Side-chain replacements in a minibinder against a CARD domain-containing protein

A methionine close to the amino terminus of the target chain distinguished this site, lying beside a helical surface of leucine, isoleucine and threonine side chains with acidic residues around it. The target was a CARD domain-containing protein from Percomorphaceae, possibly a single domain of it, and the binder was a helical minibinder of 91 residues. All structures and effects on binding described here were computed, and none was measured.

Target sequence: EKMLKFVRTQFIKSVSEPVLKILLDKLLDQGVITDDEMEPISGTAERADKARDLINTVRRKGTDASLALITALHEEDPFLSDKLFSDKKLE

Starting binder sequence: NPPYYIDQRGARRVLDRLLKAAKKAKGKKGVMRAIRRVIKEEKNPSYAEVIKEVLKKVDKRPDDISVTELLFQIVIIFYRAFRAKKAALAQ

Predicted complex (target, then binder):
Amino acid sequence: EKMLKFVRTQFIKSVSEPVLKILLDKLLDQGVITDDEMEPISGTAERADKARDLINTVRRKGTDASLALITALHEEDPFLSDKLFSDKKLE
Amino acid sequence: NPPYYIDQRGARRVLDRLLKAAKKAKGKKGVMRAIRRVIKEEKNPSYAEVIKEVLKKVDKRPDDISVTELLFQIVIIFYRAFRAKKAALAQ
Repeated sequence: EKMLKFVRTQFIKSVSEPVLKILLDKLLDQGVITDDEMEPISGTAERADKARDLINTVRRKGTDASLALITALHEEDPFLSDKLFSDKKLE
Repeated sequence: NPPYYIDQRGARRVLDRLLKAAKKAKGKKGVMRAIRRVIKEEKNPSYAEVIKEVLKKVDKRPDDISVTELLFQIVIIFYRAFRAKKAALAQ
């Protein structure tokens, strides 16, 4: 969605592999992504490519999926979340 | 202190209630009414205080903001207020 588009590059650049794996697991468990969607993302070897595939997938799936990713990120990496979503970006 | 205790799992339940109520609303004023209802229903004073901070910040948004944009901002504002309240209770 629009918010995720704004922060997409910084998310891809900054998210760690361990956090990314946790995010994938959470989104699958919540039914936000399907097994078919997760499999190619999990099979991607390079961290940045995996992050790109995840954020593109949730953006394509719409507002609820994008909200779920943002929520999971706040839960799992609050430092990165604060960096991505600074107060100035909420204007 | 169970009545004032807050944790990440409980925060997620409160956030989910907020988002569900806000999604049904039309426009900023409708979202604000929905948030007020969640405040009244919330039995934990610490979560109620967090939700009141969300309401305060939403009130500052332009009157013509879309509900979709408000949903994203609610997630961001909520987690910042939750972490601040949790830190205050730890002191």

In the starting model, helix 4 of the binder supplied most of the interface. Its Leu71, Phe72, Ile76 and Tyr79 lay against the target, and its Arg80 and Arg83 paired with target aspartates. Gln8, Arg12 and Lys23 of binder helix 1 and the loop residue Arg61 made further contacts. Each variant was built from and compared with the current lead, meaning the best design up to that point, and all replacements were in the binder.

Val75→Ile, in helix 4, gave a poorer predicted binder than the starting design. The valine had only grazed target Leu67, Ile70, Thr71 and His74, whereas the isoleucine packed against Leu67. Closer contact thus brought no benefit, perhaps because the extra carbon was awkward to accommodate between the helices.

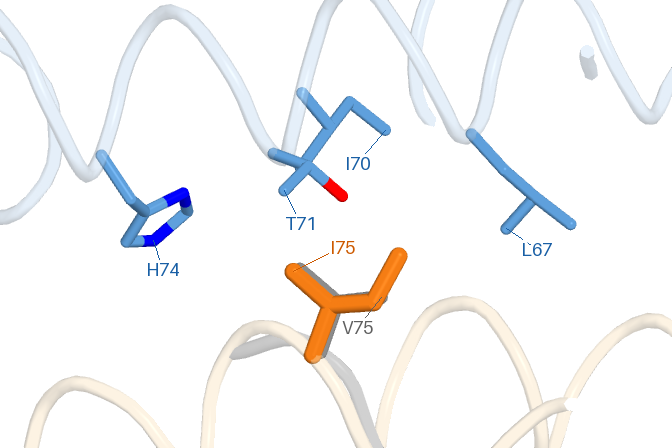
Val75→Ile beside target Leu67, Ile70, Thr71 and His74, with the old side chain in gray, the new one in orange and target residues in blue. In every panel, a dashed line is a polar contact in that particular model; the text counts only contacts that most of the models share.

Gln8→Lys, in helix 1, was expected to hurt. The glutamine had rested against target Glu75, which the lysine scarcely reached. Placing a positive charge near a glutamate did not produce a salt bridge, and a new contact between binder Arg61 and target Glu91 did not compensate.

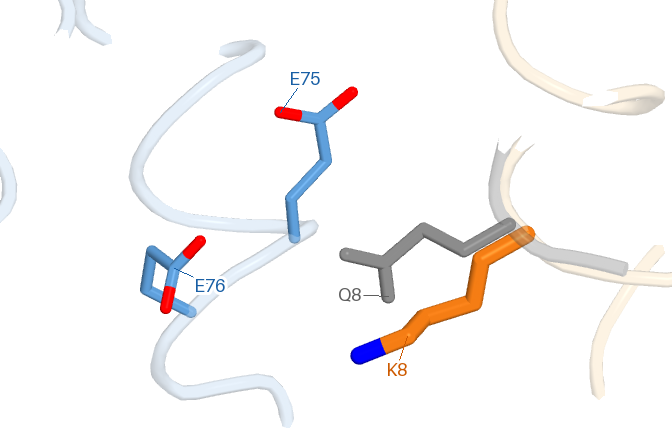
Gln8→Lys with target Glu75 and Glu76.

Phe72→Asp and Arg80→Asn, both in helix 4, were together computed to be highly unfavorable. The phenylalanine had covered target Glu1, Met3, Thr63, Ser66, Leu67 and Ile70, while the arginine had formed salt bridges with target Asp82 and Asp87 and a hydrogen bond to the Phe85 backbone. The variant could not be placed reliably on the target, and either loss might have been responsible.

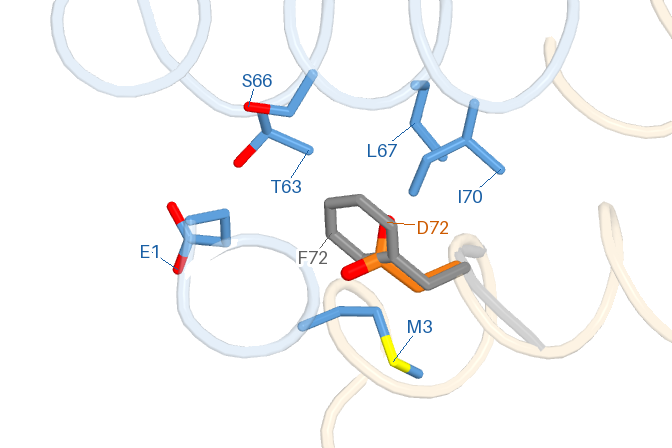
Phe72→Asp, overlaid on the earlier design's pose, with target Glu1, Met3, Thr63, Ser66, Leu67 and Ile70.

Phe72→Ile alone was predicted to be harmful. Of the target residues under the ring, the isoleucine retained only Met3 and Leu67, although binder Val75 now packed against target Ile70. Hydrophobic character was apparently insufficient in a side chain too short to span this patch.

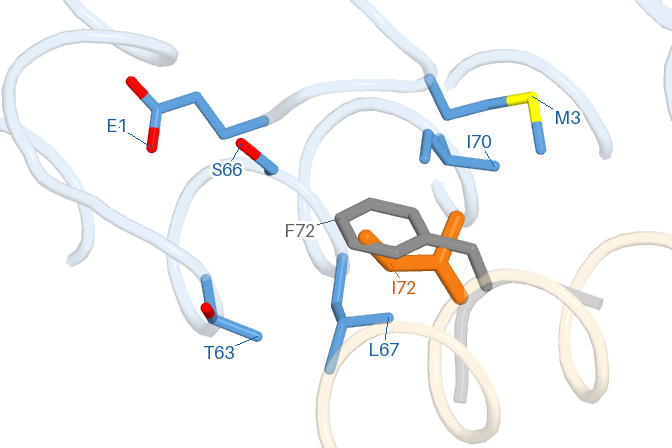
Phe72→Ile with target Glu1, Met3, Thr63, Ser66, Leu67 and Ile70.

Gln73→Arg, in helix 4, produced a better predicted binder, which became the current lead. The glutamine had merely brushed target Leu90. The arginine lay against that residue and donated hydrogen bonds to the backbone of target Lys89 and Leu90, suggesting that its length and guanidinium group suited the carbonyls near the end of the chain. The gain came despite the loss of binder Ile76's contact with Leu90 and of binder Arg80's salt bridge with target Asp87.

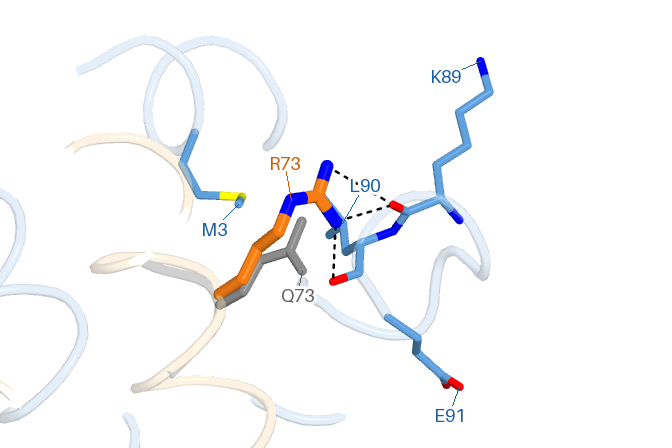
Gln73→Arg with target Met3, Lys89, Leu90 and Glu91.

Val75→Ile, repeated with Arg73 in place, was computed to be unfavorable. The valine's light contacts gave way to packing against target Leu67 and Ile70. The contacts alone did not explain the penalty, but its recurrence suggested that the smaller valine fitted this space better.

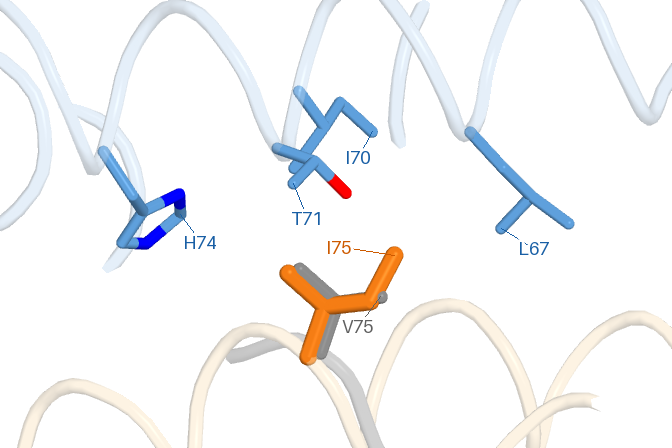
Val75→Ile with target Leu67, Ile70, Thr71 and His74.

Combining Phe72→Met with Arg73→Lys gave a much poorer predicted binder. The methionine kept target Met3 and Leu67 but lost Thr63, Ser66 and Ile70. The lysine kept the hydrogen bond to the target Leu90 backbone, without the arginine's packing there or its bond to Lys89. Both seemingly conservative replacements therefore thinned the interface locally, and gains at binder Arg12, Ile76 and Arg80 did not offset them.

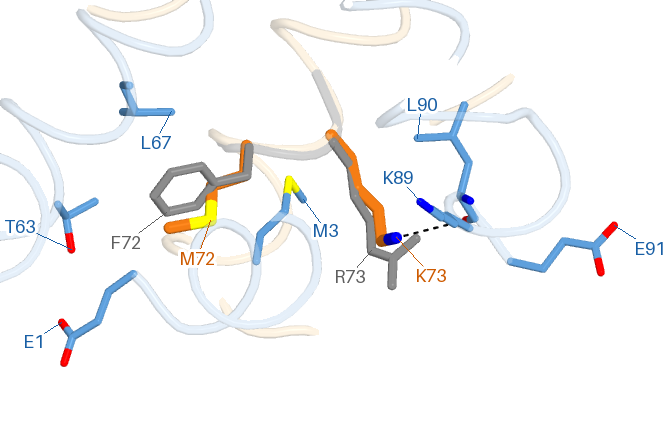
Phe72→Met and Arg73→Lys with target Glu1, Met3, Thr63, Leu67, Lys89, Leu90 and Glu91.

Thr68→Ser with Phe72→Glu, both in helix 4, was predicted to be helpful, and the pair was carried forward. The serine settled against target Thr63, which the threonine had hardly touched. The glutamate gave up the ring's contacts with target Thr63 and Ser66, but packed against Glu1, Met3, Leu67 and Ile70 and formed hydrogen bonds to the backbone of Glu1, Lys2 and Met3. Binder Glu69 also gained packing and a salt bridge with target Lys2, and binder Arg73 met target Met3.

Backbone NH groups at the start of a helix lack partners within it and readily bond to a carboxylate. Glutamate was plausibly long enough to cap the target helix in this way while its methylene groups covered the nonpolar patch. The shorter aspartate may have lacked that reach, although it had been tested only alongside another replacement. Nor could the contributions of Ser68 and Glu72 be separated.

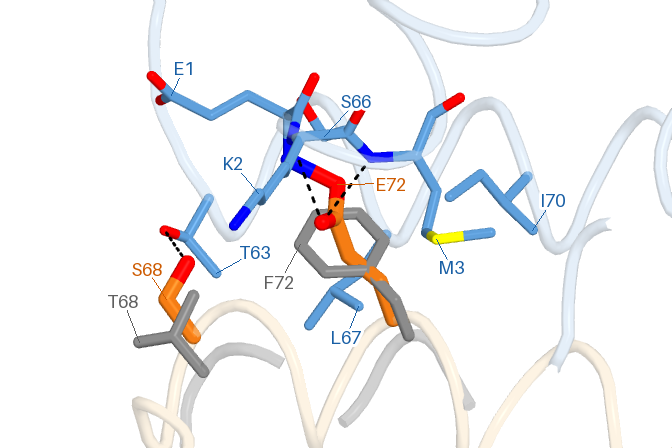
Phe72→Glu and Thr68→Ser with target Glu1, Lys2, Met3, Thr63, Ser66, Leu67 and Ile70.

Arg80→Pro was computed to be favorable and entered the current lead. The arginine had bonded to the backbone of target Phe85 and, in the latest model, paired with Asp87, whereas the proline only skimmed target Asp82. Binder Arg61 also lost a hydrogen bond to the target Glu91 backbone. These changes did not account for the improvement, particularly as proline usually disturbs a helix.

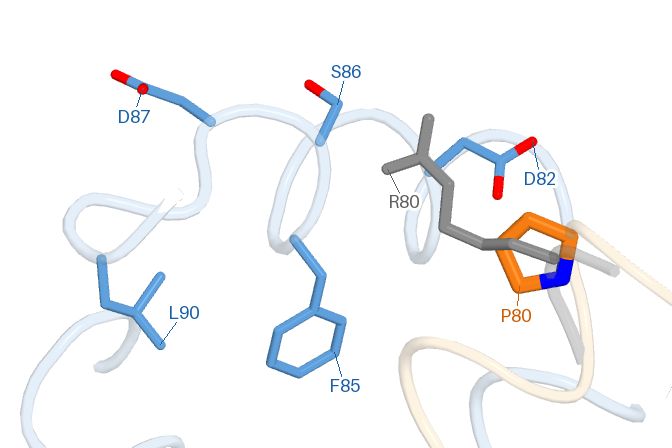
Arg80→Pro with target Asp82, Phe85, Ser86, Asp87 and Leu90.

Lys23→Tyr in helix 1 and Glu69→Asp in helix 4 were jointly expected to hurt severely. The lysine had formed a salt bridge with target Asp64, and the glutamate with target Lys2. No dependable binding geometry emerged for the variant. Removing one charge and shortening the other side chain may have disrupted both pairings.

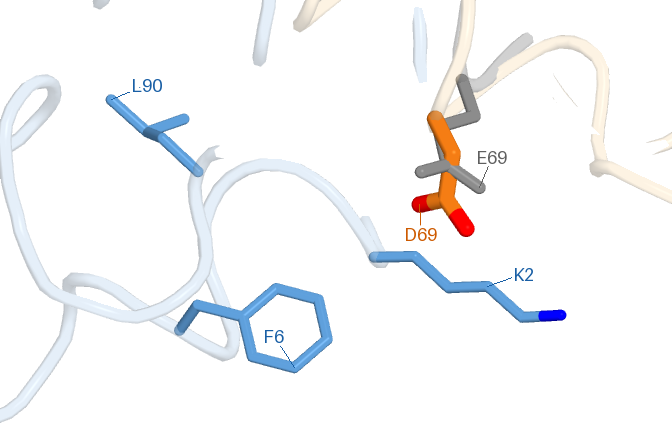
Glu69→Asp with target Lys2, Phe6 and Leu90.

The variant carrying Glu72→Phe and Ile76→Asn, in helix 4, was a far poorer predicted binder, and its position on the target was uncertain. Phenylalanine could not reproduce the glutamate's hydrogen bonds to the target backbone, and asparagine put a polar amide where isoleucine had lain against target Met3 and Phe85. Earlier leads had accommodated Phe72, which cast suspicion on Asn76 without isolating its effect.

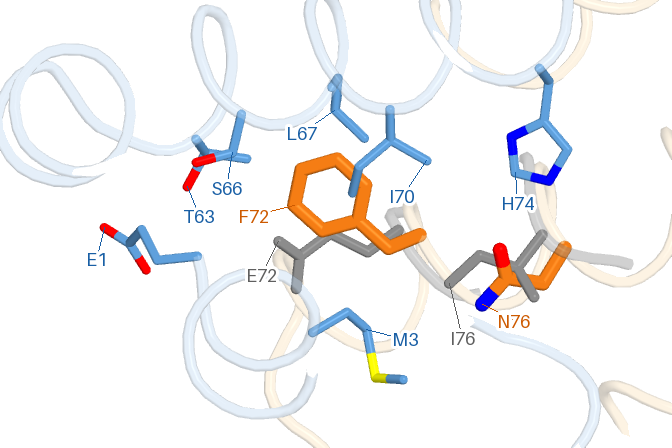
Glu72→Phe and Ile76→Asn, overlaid on the earlier design's pose, with target Glu1, Met3, Thr63, Ser66, Leu67, Ile70 and His74.

Arg61→Met in the loop, together with Arg83→Tyr in helix 4, was predicted to be harmful. Arg61 had made only glancing contact with target Leu90 and Glu91, but Arg83 had packed against target Pro78 and paired with Asp82. Neither new side chain engaged the target consistently. The lost salt bridge was a plausible cause, and a new hydrogen bond from binder Gln8 to the target Glu75 backbone did not make up the difference.

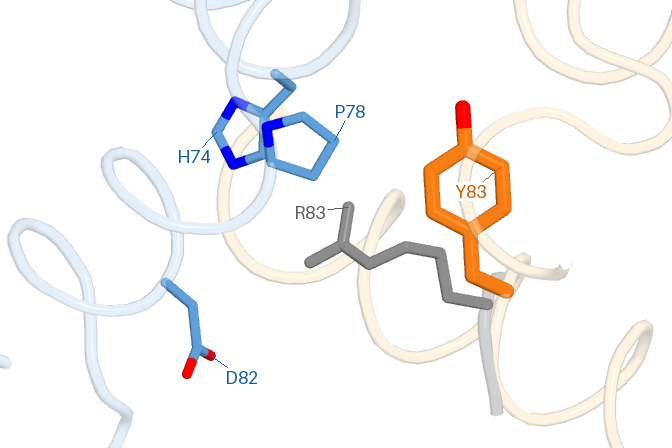
Arg83→Tyr with target His74, Pro78 and Asp82.

Leu71→Trp, in helix 4, was computed to be strongly unfavorable. The tryptophan kept the leucine's contact with target Leu67 and added Thr63, but binder Glu69 no longer packed against target Lys2. The bulky indole may have altered how the helix sat on the target.

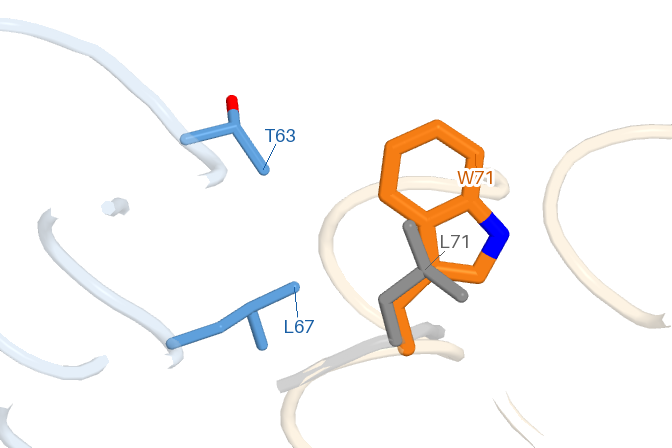
Leu71→Trp with target Thr63 and Leu67.

Leu15→Ile in helix 1 and Ile51→Leu in helix 3 were predicted to be harmless but offered no advantage, and were not retained. Position 15 lost a marginal contact with target Thr71, and position 51 had no persistent target contact with either side chain. Binder Tyr79 lost its hydrogen bond to target Glu75, and binder Arg12 approached the like-charged target Lys26, with little net effect.

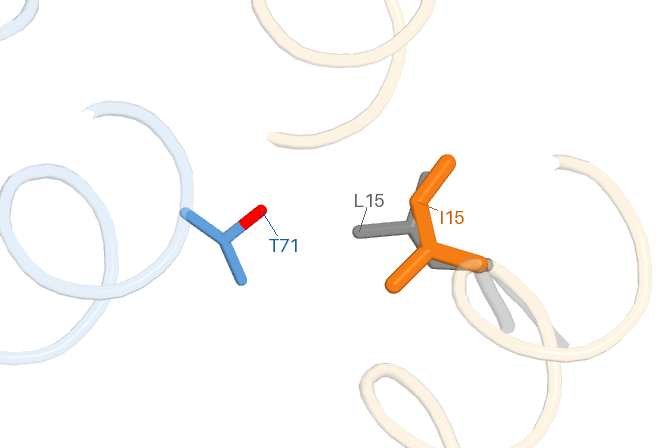
Leu15→Ile with target Thr71.

Arg73→Leu was expected to hurt greatly. In the current lead the arginine only lightly touched target Met3 and Leu90, and the leucine packed against Met3. Further along the helix, however, binder Val75 lost its packing with target Thr71, as did binder Tyr79 with target Glu75. The arginine seemed to matter more to the seating of the helix than its own contacts implied.

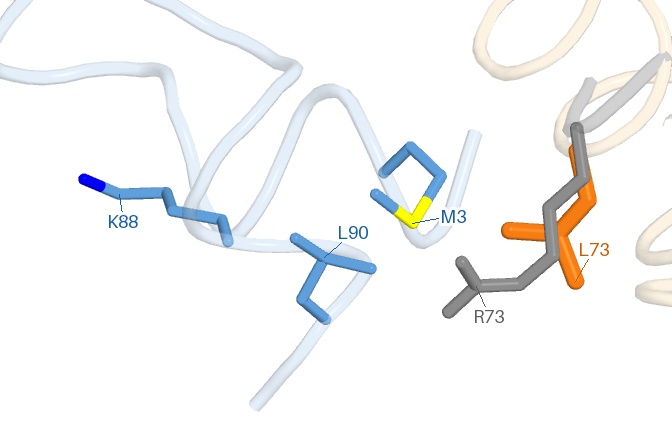
Arg73→Leu with target Met3, Lys88 and Leu90.

Leu71→Gln yielded a much poorer predicted binder. The leucine had rested on target Leu67, and with a polar side chain of similar size in its place no trustworthy complex was obtained. Taken with the tryptophan variant, this suggested that position 71 needed both nonpolar character and moderate size.

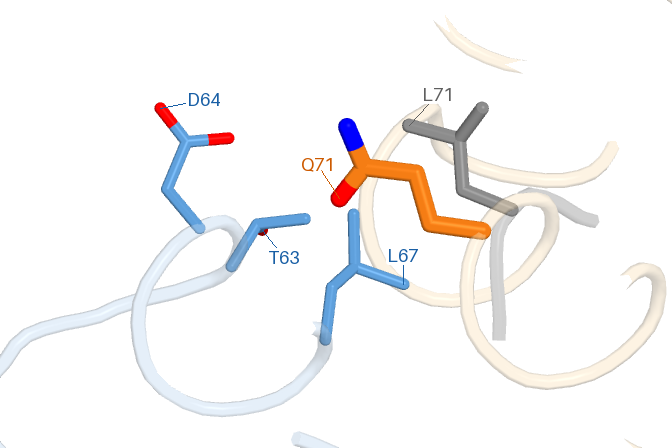
Leu71→Gln, overlaid on the earlier design's pose, with target Thr63, Asp64 and Leu67.

Val50→Ile, in helix 3, was computed to be about neutral and was not adopted. Neither side chain made lasting contact with the target, consistent with a conservative change away from the interface.

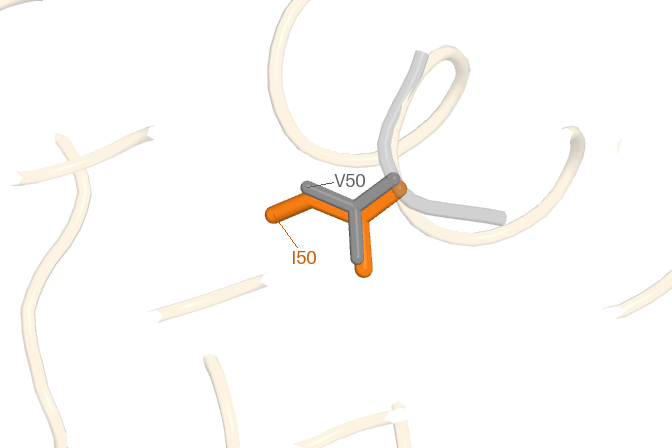
Val50→Ile, with no target residue near enough to be drawn.

Arg73→His was predicted to be harmful. The histidine packed against target Leu90, which the arginine had only brushed, and binder Gln8 gained a hydrogen bond to the target Glu75 backbone. As with leucine at this position, though, binder Val75 lost its packing with target Thr71. Histidine, shorter and mostly uncharged, appeared to be an incomplete substitute for arginine.

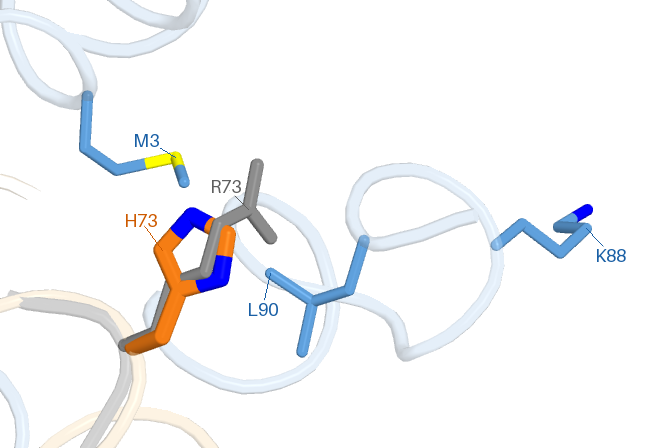
Arg73→His with target Met3, Lys88 and Leu90.

Glu69→Phe was computed to be very unfavorable. The glutamate's packing and salt bridge with target Lys2 were exchanged for ring contact with target Glu1. Binder Glu72 also lost its packing with Glu1 and its hydrogen bonds to the Glu1 and Lys2 backbone. This suggested that the two binder glutamates cooperated, with Glu69 holding the target's amino terminus where Glu72 could bond to it.

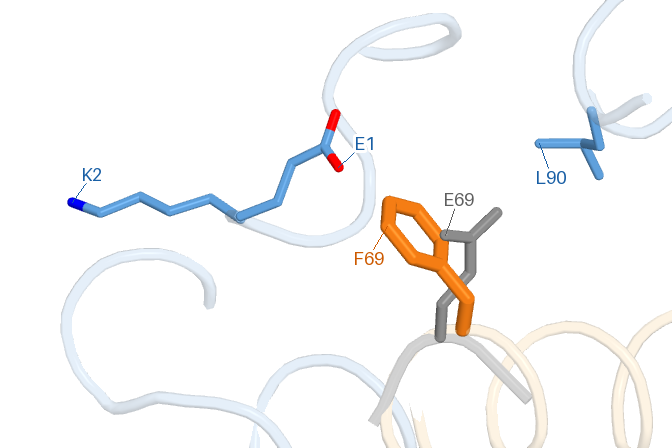
Glu69→Phe with target Glu1, Lys2 and Leu90.

The best design overall carried Thr68→Ser, Phe72→Glu, Gln73→Arg and Arg80→Pro. It was a far better predicted binder than the starting design, and its interface was modelled with confidence.

Final binder sequence: NPPYYIDQRGARRVLDRLLKAAKKAKGKKGVMRAIRRVIKEEKNPSYAEVIKEVLKKVDKRPDDISVSELLERIVIIFYPAFRAKKAALAQ

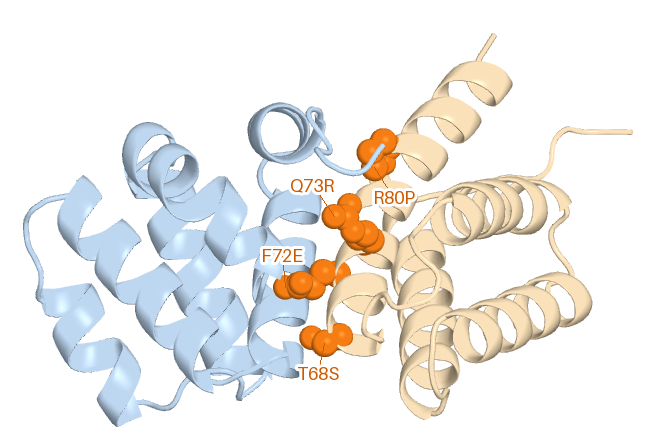
The whole final complex, with the target in pale blue, the binder in pale orange and the side chains that differ from the start as orange spheres.

Taken together, the predictions favored a binder whose helix 4 joined polar recognition of the target's amino terminus to closely fitted nonpolar packing. Binder Glu69 paired with target Lys2, and binder Glu72 bonded to the backbone of target Glu1 to Met3 while covering Leu67 and Ile70. Ser68, introduced with Glu72, formed a hydrogen bond to target Thr63. The packing came from binder Leu71 on target Leu67, Val75 on target Ile70 and Thr71, Ile76 on target Met3 and Phe85, and Tyr79, which was never varied, on target Thr71, His74 and Glu75. Around this core, the positive side chains of binder Arg12, Lys23 and Arg83 met target Glu75, Asp64 and Asp82, respectively, and binder Gln8 rested on Glu75. Arginine at position 73 and proline at position 80 were also preferred, although the final contacts explained neither preference.

The predictions argued against extra bulk at binder positions 71 and 75, a polar amide at 71, an aromatic ring at 69, a short branched side chain at 72, lysine at 8, and leucine or histidine at 73. With less certainty, because the replacements came in pairs, they also disfavored shortening either glutamate to aspartate, making position 76 polar, or removing the positive charge at 23 or 83.